# Reshaping a minibinder against a PadR family regulator

The target was a DNA-binding PadR family transcriptional regulator from Actinomycetes: MASNSALANGDLPDAALHVLLALVQPRHGYAVMKYLDDASDGAITLGPASLYTTLKKLTGAGFITELDGEDTRRTYRITPTGREVLTRNVERRRRLLAMADHILEES

The starting design was a 90-residue minibinder: DELEELQDLVERELQKALKKLAGSDDPEEYADKLFDAYMAVMAAFEALLERRKADDDDDDGDDDEEIKKLYKRYKQAANRLYRLLEEVFE

Co-folded model of the target and the binder:
Amino acid sequence: MASNSALANGDLPDAALHVLLALVQPRHGYAVMKYLDDASDGAITLGPASLYTTLKKLTGAGFITELDGEDTRRTYRITPTGREVLTRNVERRRRLLAMADHILEES
Amino acid sequence: DELEELQDLVERELQKALKKLAGSDDPEEYADKLFDAYMAVMAAFEALLERRKADDDDDDGDDDEEIKKLYKRYKQAANRLYRLLEEVFE
Repeated sequence: MASNSALANGDLPDAALHVLLALVQPRHGYAVMKYLDDASDGAITLGPASLYTTLKKLTGAGFITELDGEDTRRTYRITPTGREVLTRNVERRRRLLAMADHILEES
Repeated sequence: DELEELQDLVERELQKALKKLAGSDDPEEYADKLFDAYMAVMAAFEALLERRKADDDDDDGDDDEEIKKLYKRYKQAANRLYRLLEEVFE
């Protein structure tokens, strides 16, 4: 019997999903925080400690990787595995939103 | 405890510096330097916390020397970040 954990199938916490989205393009760490704040008009903010923790978790899971920079700045990007996980998470949320829209319209 | 209080201060000072840099002309390179230095502080801090947790389980003289080494690394990382922060507020 093949075992398959929910984490292996990619039900990410919101912080991890948001950081993965930001790293579809390679970015430095500060740029991740700035991008999320700007793209969401302030609805998605992530403090330095939370970003550190999230980057560490995503790196350890193999969903992002750190690129060698030409200087001391650390650059991150999504891996192919991370992109697959991101895609699954986005689809799951789209289906939830469609269900929620239907339910709320009946109220 | 004192170490947790220091980390709270570090994060508050970093956020103030990043906010100040956001209002400046071309902030990204220096803000990334600050954040990368902060990452080094966080990594050293976590290593200390893990060592303190393990030391509670096994009190050995070799453990004391490793804790001193980890404190030195933490202090070095924190001092580097502090110097970068000072330049923002000059």

The site on the target comprised a patch around Tyr30 and Met33, a helix carrying Pro48, Ala49, Tyr52 and Lys56, and a loop bearing Arg73 and Arg74. The binder faced it with its first two helices. All structures and effects on binding here were computed from a model's assessment of the interface, and none was measured. Each round made two replacements in the working design, the best binder up to that point, and was judged against it.

## The Tyr30 patch and the Tyr52 helix

Round 1 put phenylalanine in place of Ala22, which had no steady contact, and leucine in place of the binder's Ala31, which lay against target Tyr30. The pair was predicted to diminish binding sharply. Phe22 reached target Tyr30 and Met33, and Leu31 stayed on Tyr30, but binder Glu11 lost its hydrogen bond to the target backbone. The added bulk may have nudged helix 1 out of position.

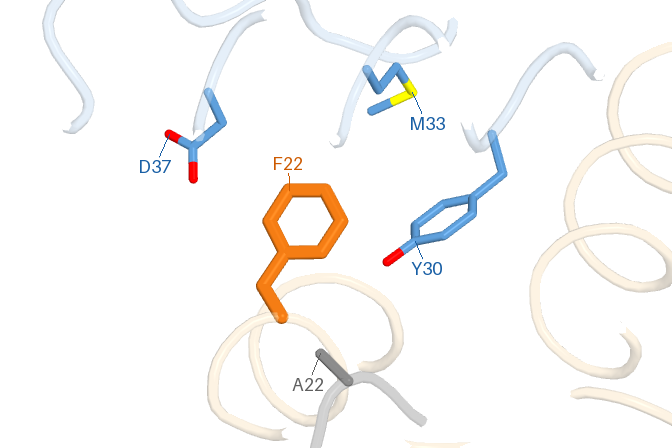
Phenylalanine in place of Ala22, with the old side chain gray, the new one orange, and target Tyr30, Met33 and Asp37 blue. Here and below, any dashes link polar atoms that lie close in one sampled model; only those that persist from model to model count as bonds in the text.

Round 2 tried phenylalanine in place of the same Ala31, with leucine in place of Glu46, which hydrogen-bonded to target Tyr52 and formed a salt bridge with Lys56. Predicted binding was far worse. The binder could not be placed reliably, so there were no contacts to explain why.

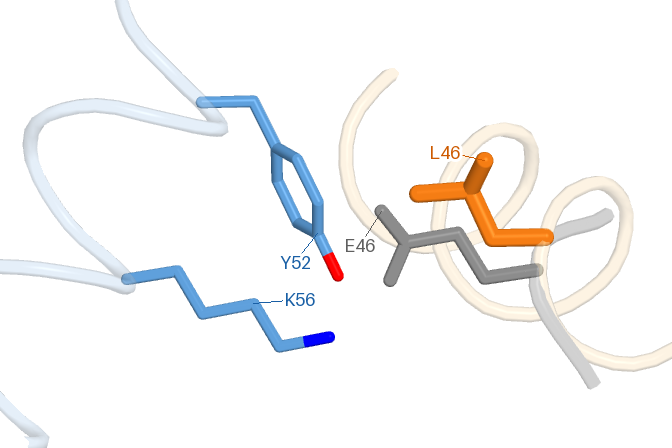
Leucine in place of Glu46, beside target Tyr52 and Lys56.

In round 3, aspartate went in place of Phe35, which nestled among target Gly29, Tyr30, Met33, Pro48 and Leu51, and alanine in place of Met42, which touched target Tyr52. This design was predicted to bind much worse. No convincing arrangement emerged, plausibly because burying a charge in a greasy hollow is costly, though the shorter Ala42 could also have contributed.

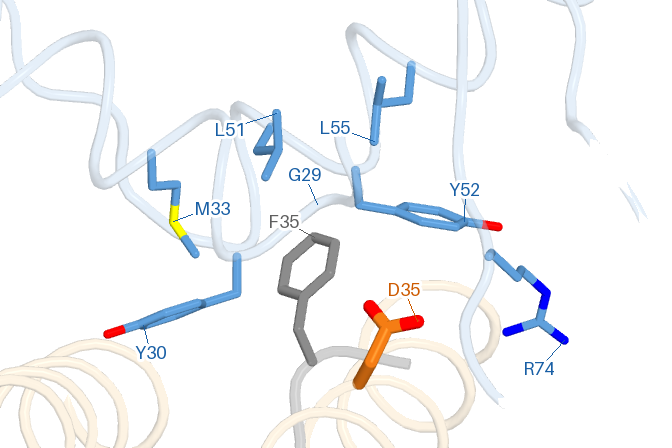
Aspartate in place of Phe35, with target Gly29, Tyr30, Met33, Leu51 and Leu55.

Round 4 placed valine in place of Glu28, which grazed target Tyr30 and Lys34, and serine in place of Asp32, which engaged the target's His28, Arg73 and Tyr30 backbone. The replacements were predicted to diminish binding. Val28 met target Lys34 and Ser32 hydrogen-bonded to His28. Binder Glu29 took over the salt bridge to target Arg73, but apparently could not make up for all that Asp32 had done.

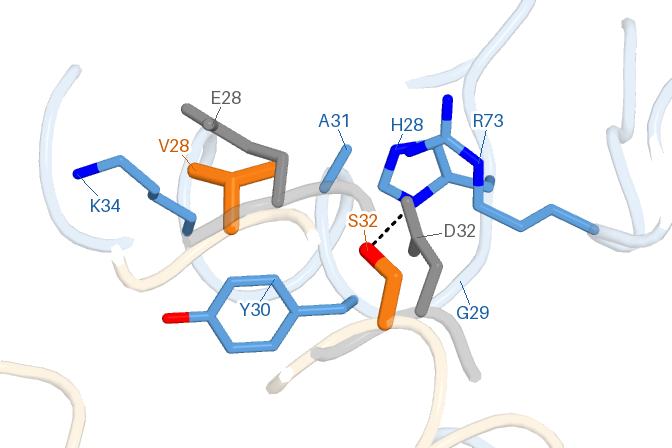
Serine in place of Asp32 and valine in place of Glu28, near target His28, Tyr30, Lys34 and Arg73.

Round 5 combined leucine in place of binder Ala31, next to target Tyr30, with aspartate in place of Glu46, the partner of target Tyr52 and Lys56. Modelled binding fell. Both new residues kept those contacts, but binder Leu18 came off target Tyr30 and binder Asp36 stopped resting against Arg74, suggesting a small change in fit.

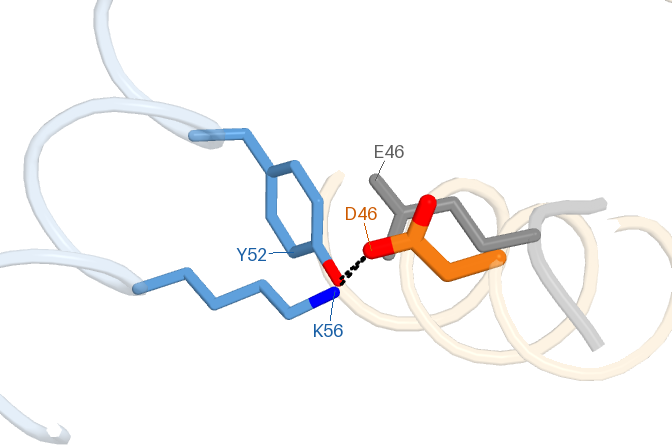
Aspartate in place of Glu46, facing target Tyr52 and Lys56.

Round 6 brought valine in place of Leu14, which leaned on target Pro48, and arginine in place of Glu28, at the fringe of target Tyr30 and Lys34. The result was predicted to bind worse. Val14 still reached Pro48, Arg28 only brushed Tyr30, and binder Tyr38 lost its hydrogen bond to the target's Ala49 backbone. A positive charge near target Lys34 may have been unwelcome.

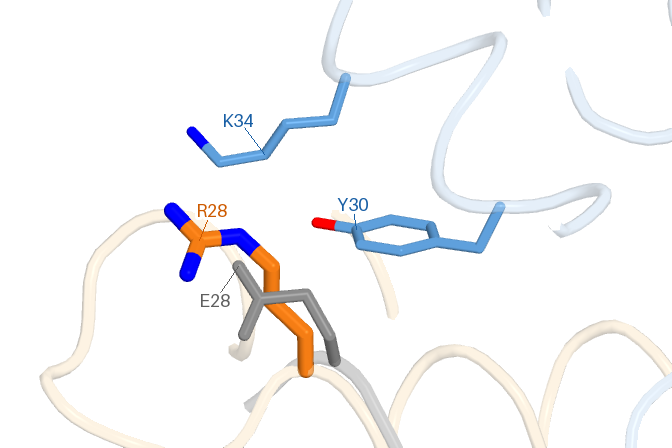
Arginine in place of Glu28, with target Tyr30 and Lys34.

Round 7 put phenylalanine in place of Leu18, which touched target Tyr30, and glutamate in place of Ala22, which had no steady partner. Together they were predicted to boost binding, and both entered the working design. Phe18 spanned target Tyr30 and Met33, Glu22 skimmed Tyr30, and binder Met39 gained contact with target Leu55. The aromatic ring probably covered the hydrophobic patch more fully, although its effect was not isolated.

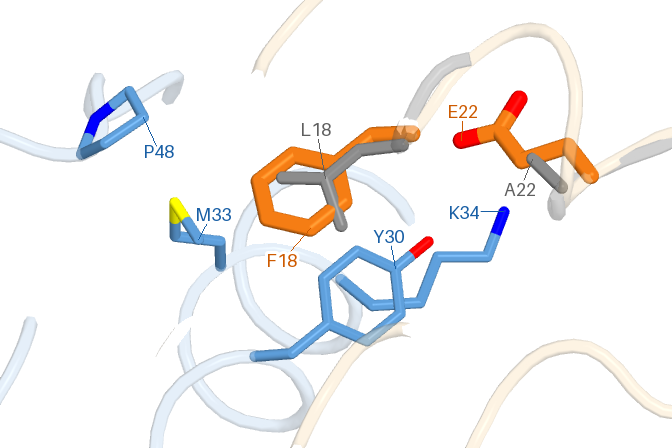
Phenylalanine in place of Leu18 and glutamate in place of Ala22, with target Tyr30, Met33, Lys34 and Pro48.

## Along the helix from Pro48 to Lys56

Round 8 tested histidine in place of Glu29, then lying against target Arg73, and glutamine in place of Glu46, which held target Tyr52 and Lys56. Binding was predicted to diminish. His29 found no stable partner, while Gln46 lacked the salt bridge and hardly reached Tyr52. Removing two acids near basic target residues likely reduced the electrostatic attraction.

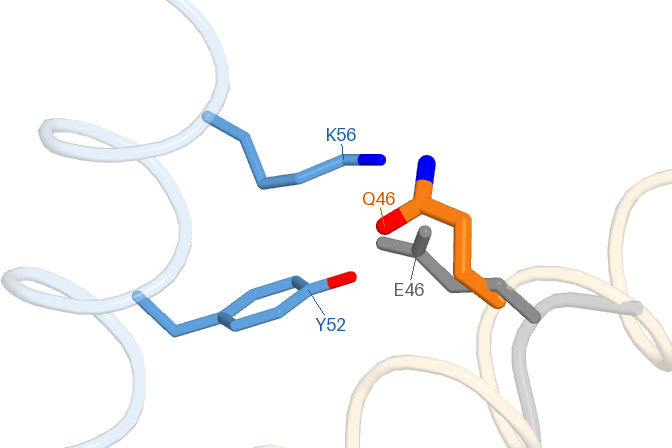
Glutamine in place of Glu46, near target Tyr52 and Lys56.

Round 9 used glutamine in place of Glu22, at the edge of target Tyr30, and phenylalanine in place of Met39, which lay on target Tyr52 and Leu55. Predicted binding dropped steeply. Gln22 grazed target Tyr30 and Asp37, and Phe39 kept the methionine's partners, but binder Phe35 lost touch with Leu55. A second rigid ring may have crowded the first.

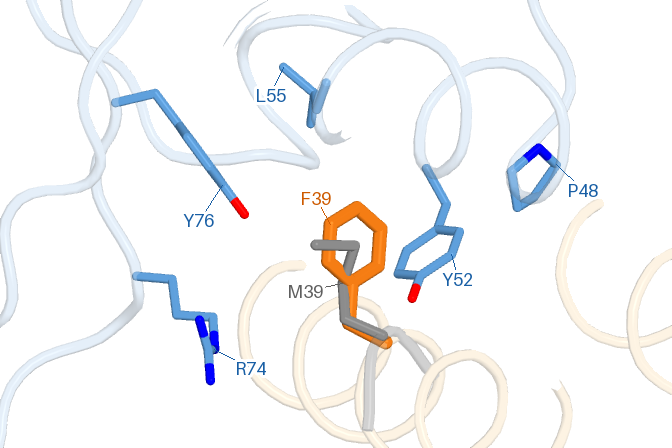
Phenylalanine in place of Met39, among target Tyr52, Leu55, Arg74 and Tyr76.

Round 10 repeated glutamine in place of Glu22, now with aspartate in place of Tyr38, which covered target Pro48 and Ala49 and hydrogen-bonded to the latter's backbone. The design was predicted to bind far worse. Asp38 scarcely reached Pro48, and binder Gln15 and Phe35 lost it too. Stripping that cover was a plausible cause, but Gln22, shared with the previous round, could not be cleared.

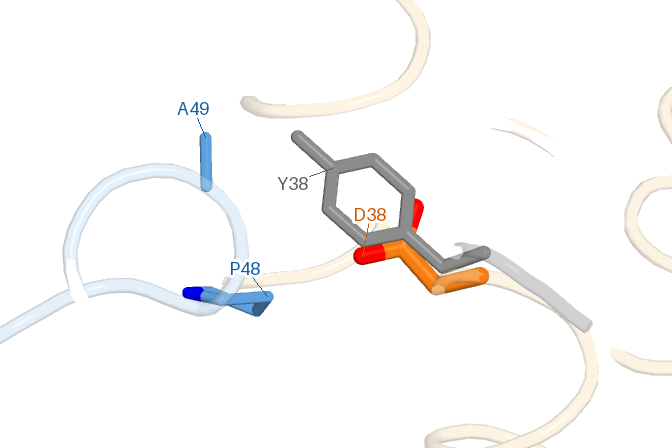
Aspartate in place of Tyr38, beside target Pro48 and Ala49.

Round 11 paired valine in place of Met39, on target Tyr52 and Leu55, with aspartate in place of Glu46, on target Tyr52 and Lys56. This version was predicted to bind better and became the working design. Val39 touched only Tyr52, while Asp46 kept both the hydrogen bond and the salt bridge, so the contacts did not explain the gain. Since Asp46 had also appeared in the round 5 loss, the accompanying changes evidently mattered.

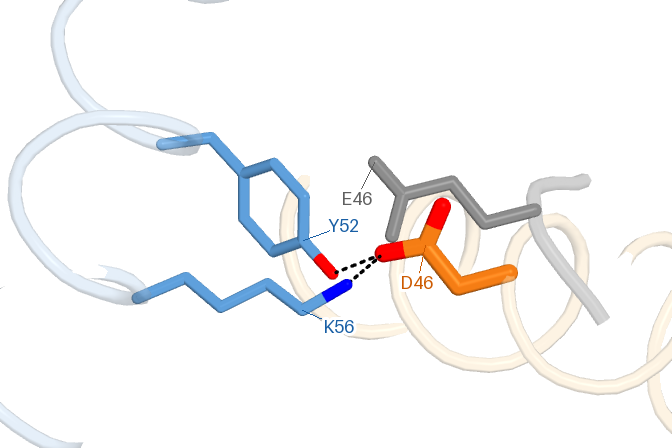
Aspartate in place of Glu46, with target Tyr52 and Lys56.

Round 12 introduced methionine in place of both Glu11, which lay on target Pro48 and Ala49 and hydrogen-bonded to the Ala49 backbone, and Glu28, which brushed target Tyr30. A large loss of binding was predicted. Met11 kept the packing without the hydrogen bond, and Met28 spread over the target's Tyr30, Ala31 and Lys34, while binder Gln15 left Pro48. The extra contact apparently could not offset the changes around that proline.

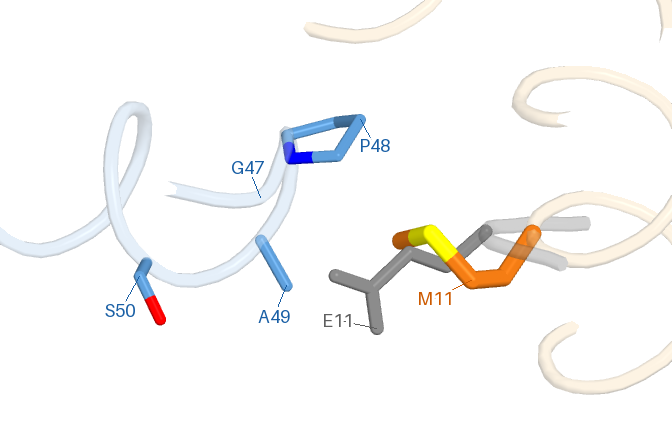
Methionine in place of Glu11, by target Gly47, Pro48, Ala49 and Ser50.

In round 13, lysine went in place of that same Glu11, and glutamine in place of Glu29, which just reached target Arg73. These were predicted to diminish binding. Neither new residue held a steady contact, and binder Gln15 and Tyr38 slipped off target Pro48. The start of a helix carries a partial positive charge, which probably made this spot a poor match for lysine.

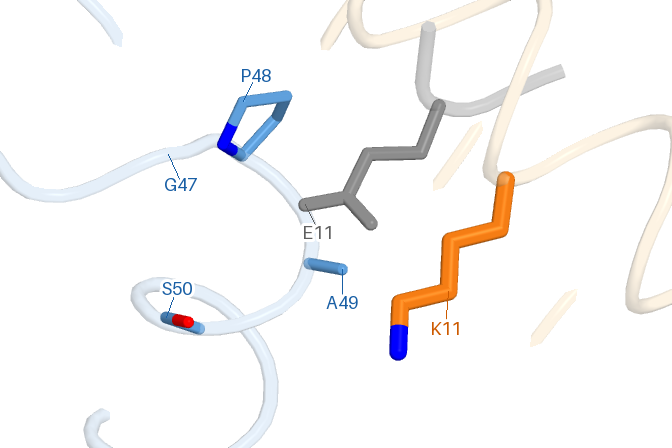
Lysine in place of Glu11, near target Pro48 and Ala49.

Round 14 set aspartate in place of Met42, which rested on target Tyr52, and tyrosine in place of Asp46, which bonded to Tyr52 and Lys56. Computed binding was much worse. The model found no dependable placement, perhaps because two of the residues holding target Tyr52 had changed character at once.

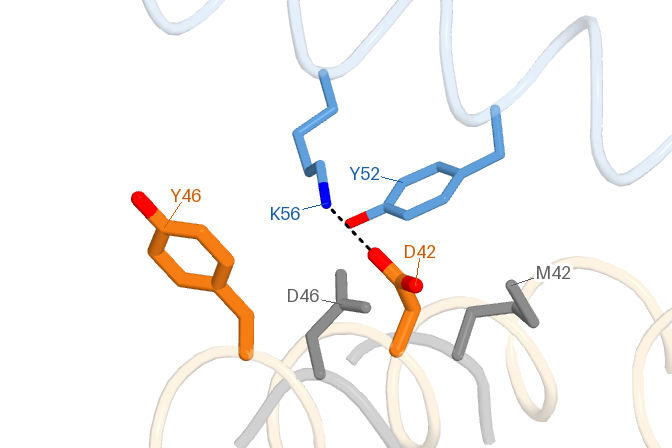
Aspartate in place of Met42 and tyrosine in place of Asp46, with target Tyr52 and Lys56.

Round 15 tried histidine in place of Phe18, which spanned target Tyr30 and Met33, and phenylalanine in place of Asp46, the partner of target Tyr52 and Lys56. Predicted binding was about the same, and the working design stood. His18 kept only Tyr30, while Phe46 lay against target Tyr52 and Thr53. Binder Val39 and Met42 also gained contacts, so new packing may have balanced the lost polar bonds.

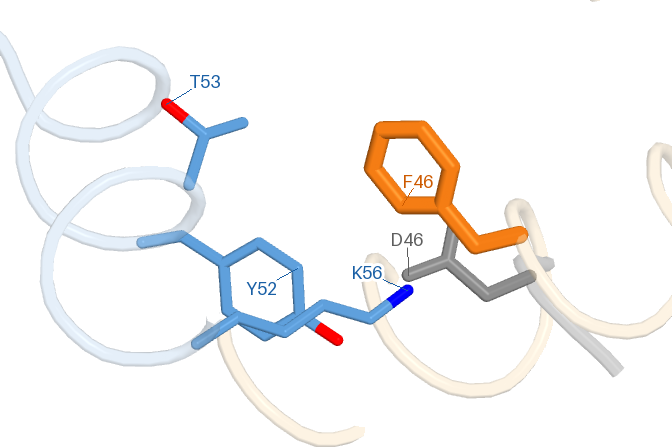
Phenylalanine in place of Asp46, alongside target Tyr52, Thr53 and Lys56.

## The arginine loop and the surface around Pro48

Round 16 put lysine in place of Gln15, which touched target Pro48, and glutamate in place of Asp36, which lay against target Arg74 and hydrogen-bonded to its backbone. The pair was predicted to diminish binding greatly. Glu36 kept that bond and added a salt bridge to Arg74, but Lys15 had no steady partner, and binder Glu11 lost its Pro48 contact and its hydrogen bond. As in round 13, a lysine near the start of the target helix may have been the trouble.

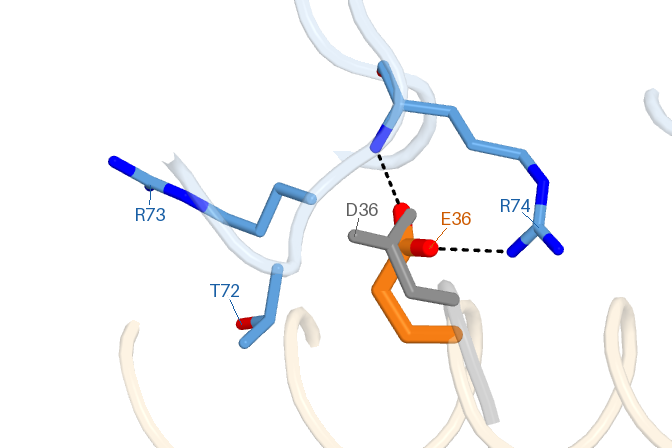
Glutamate in place of Asp36, with target Thr72, Arg73 and Arg74.

Round 17 combined leucine in place of Glu11, on target Pro48 and Ala49, with methionine in place of binder Ala31, on target Tyr30. Binding was predicted to be essentially unchanged, and neither was kept. Both retained their packing partners, though Leu11 could not form the hydrogen bond. This suggested that the bond was dispensable here and that position 31 could accommodate a flexible, larger side chain.

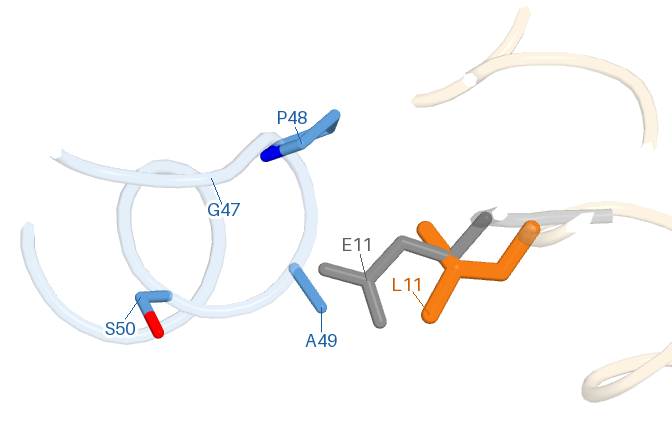
Leucine in place of Glu11, next to target Pro48 and Ala49.

Round 18 placed methionine in place of Asp32, which touched target His28 and paired with Arg73, and valine in place of Phe35, then surrounded by target Gly29, Met33, Pro48, Leu51 and Leu55. The design was predicted to bind far worse. The binder shifted, leaving Met32 on target His28 and Tyr30 and Val35 on Tyr30 and Met33, while binder Glu11 and Gln15 came off Pro48. An underfilled hollow and a missing salt bridge probably let it slide.

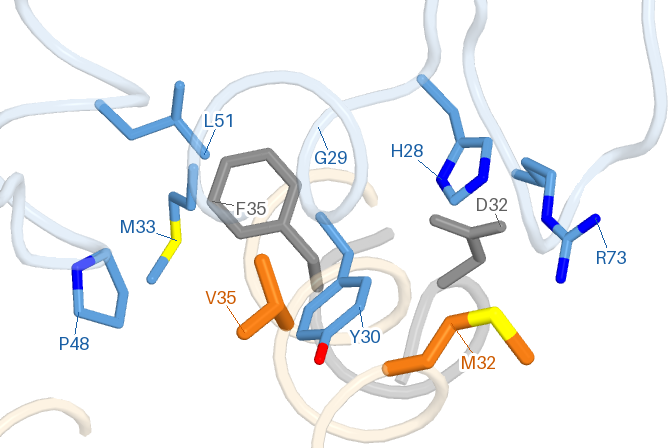
Valine in place of Phe35 and methionine in place of Asp32, with target His28, Tyr30, Met33, Pro48 and Arg73.

## The whole interface

The best design came from round 11 and carried Phe18, Glu22, Val39 and Asp46. It was predicted to bind far better than the start, with a confidently modelled interface.

Its sequence was: DELEELQDLVERELQKAFKKLEGSDDPEEYADKLFDAYVAVMAAFDALLERRKADDDDDDGDDDEEIKKLYKRYKQAANRLYRLLEEVFE

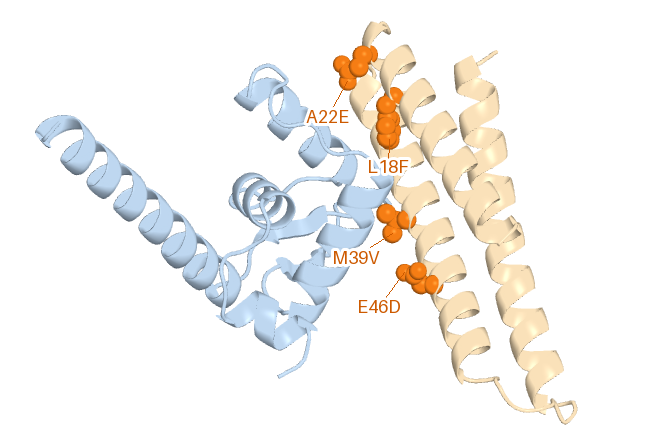
The final complex, with the target pale blue, the binder pale orange, and side chains that differ from the start as orange spheres.

Because replacements came in pairs, preferences at single positions remained inferences. The predictions favored a hydrophobic center on the binder: Phe35 in the hollow between target Met33 and Leu51, Phe18 over Tyr30 and Met33, Tyr38 and Leu14 on Pro48, and Val39 and Met42 against Tyr52. Around it they favored acids, with binder Asp32 and Asp36 facing the target's arginine loop and Asp46 facing its Lys56. Binder Glu11 and Gln15 suited the start of the Pro48 helix, although leucine at 11 and phenylalanine at 46 were each tolerated in one pairing.

The predictions went against designs with aspartate at binder positions 35, 38 or 42, lysine at 11 or 15, a small side chain at 35, phenylalanine at 39, or no acid at 32. Extra contacts at the rim did not rescue designs that loosened their hold around target Pro48.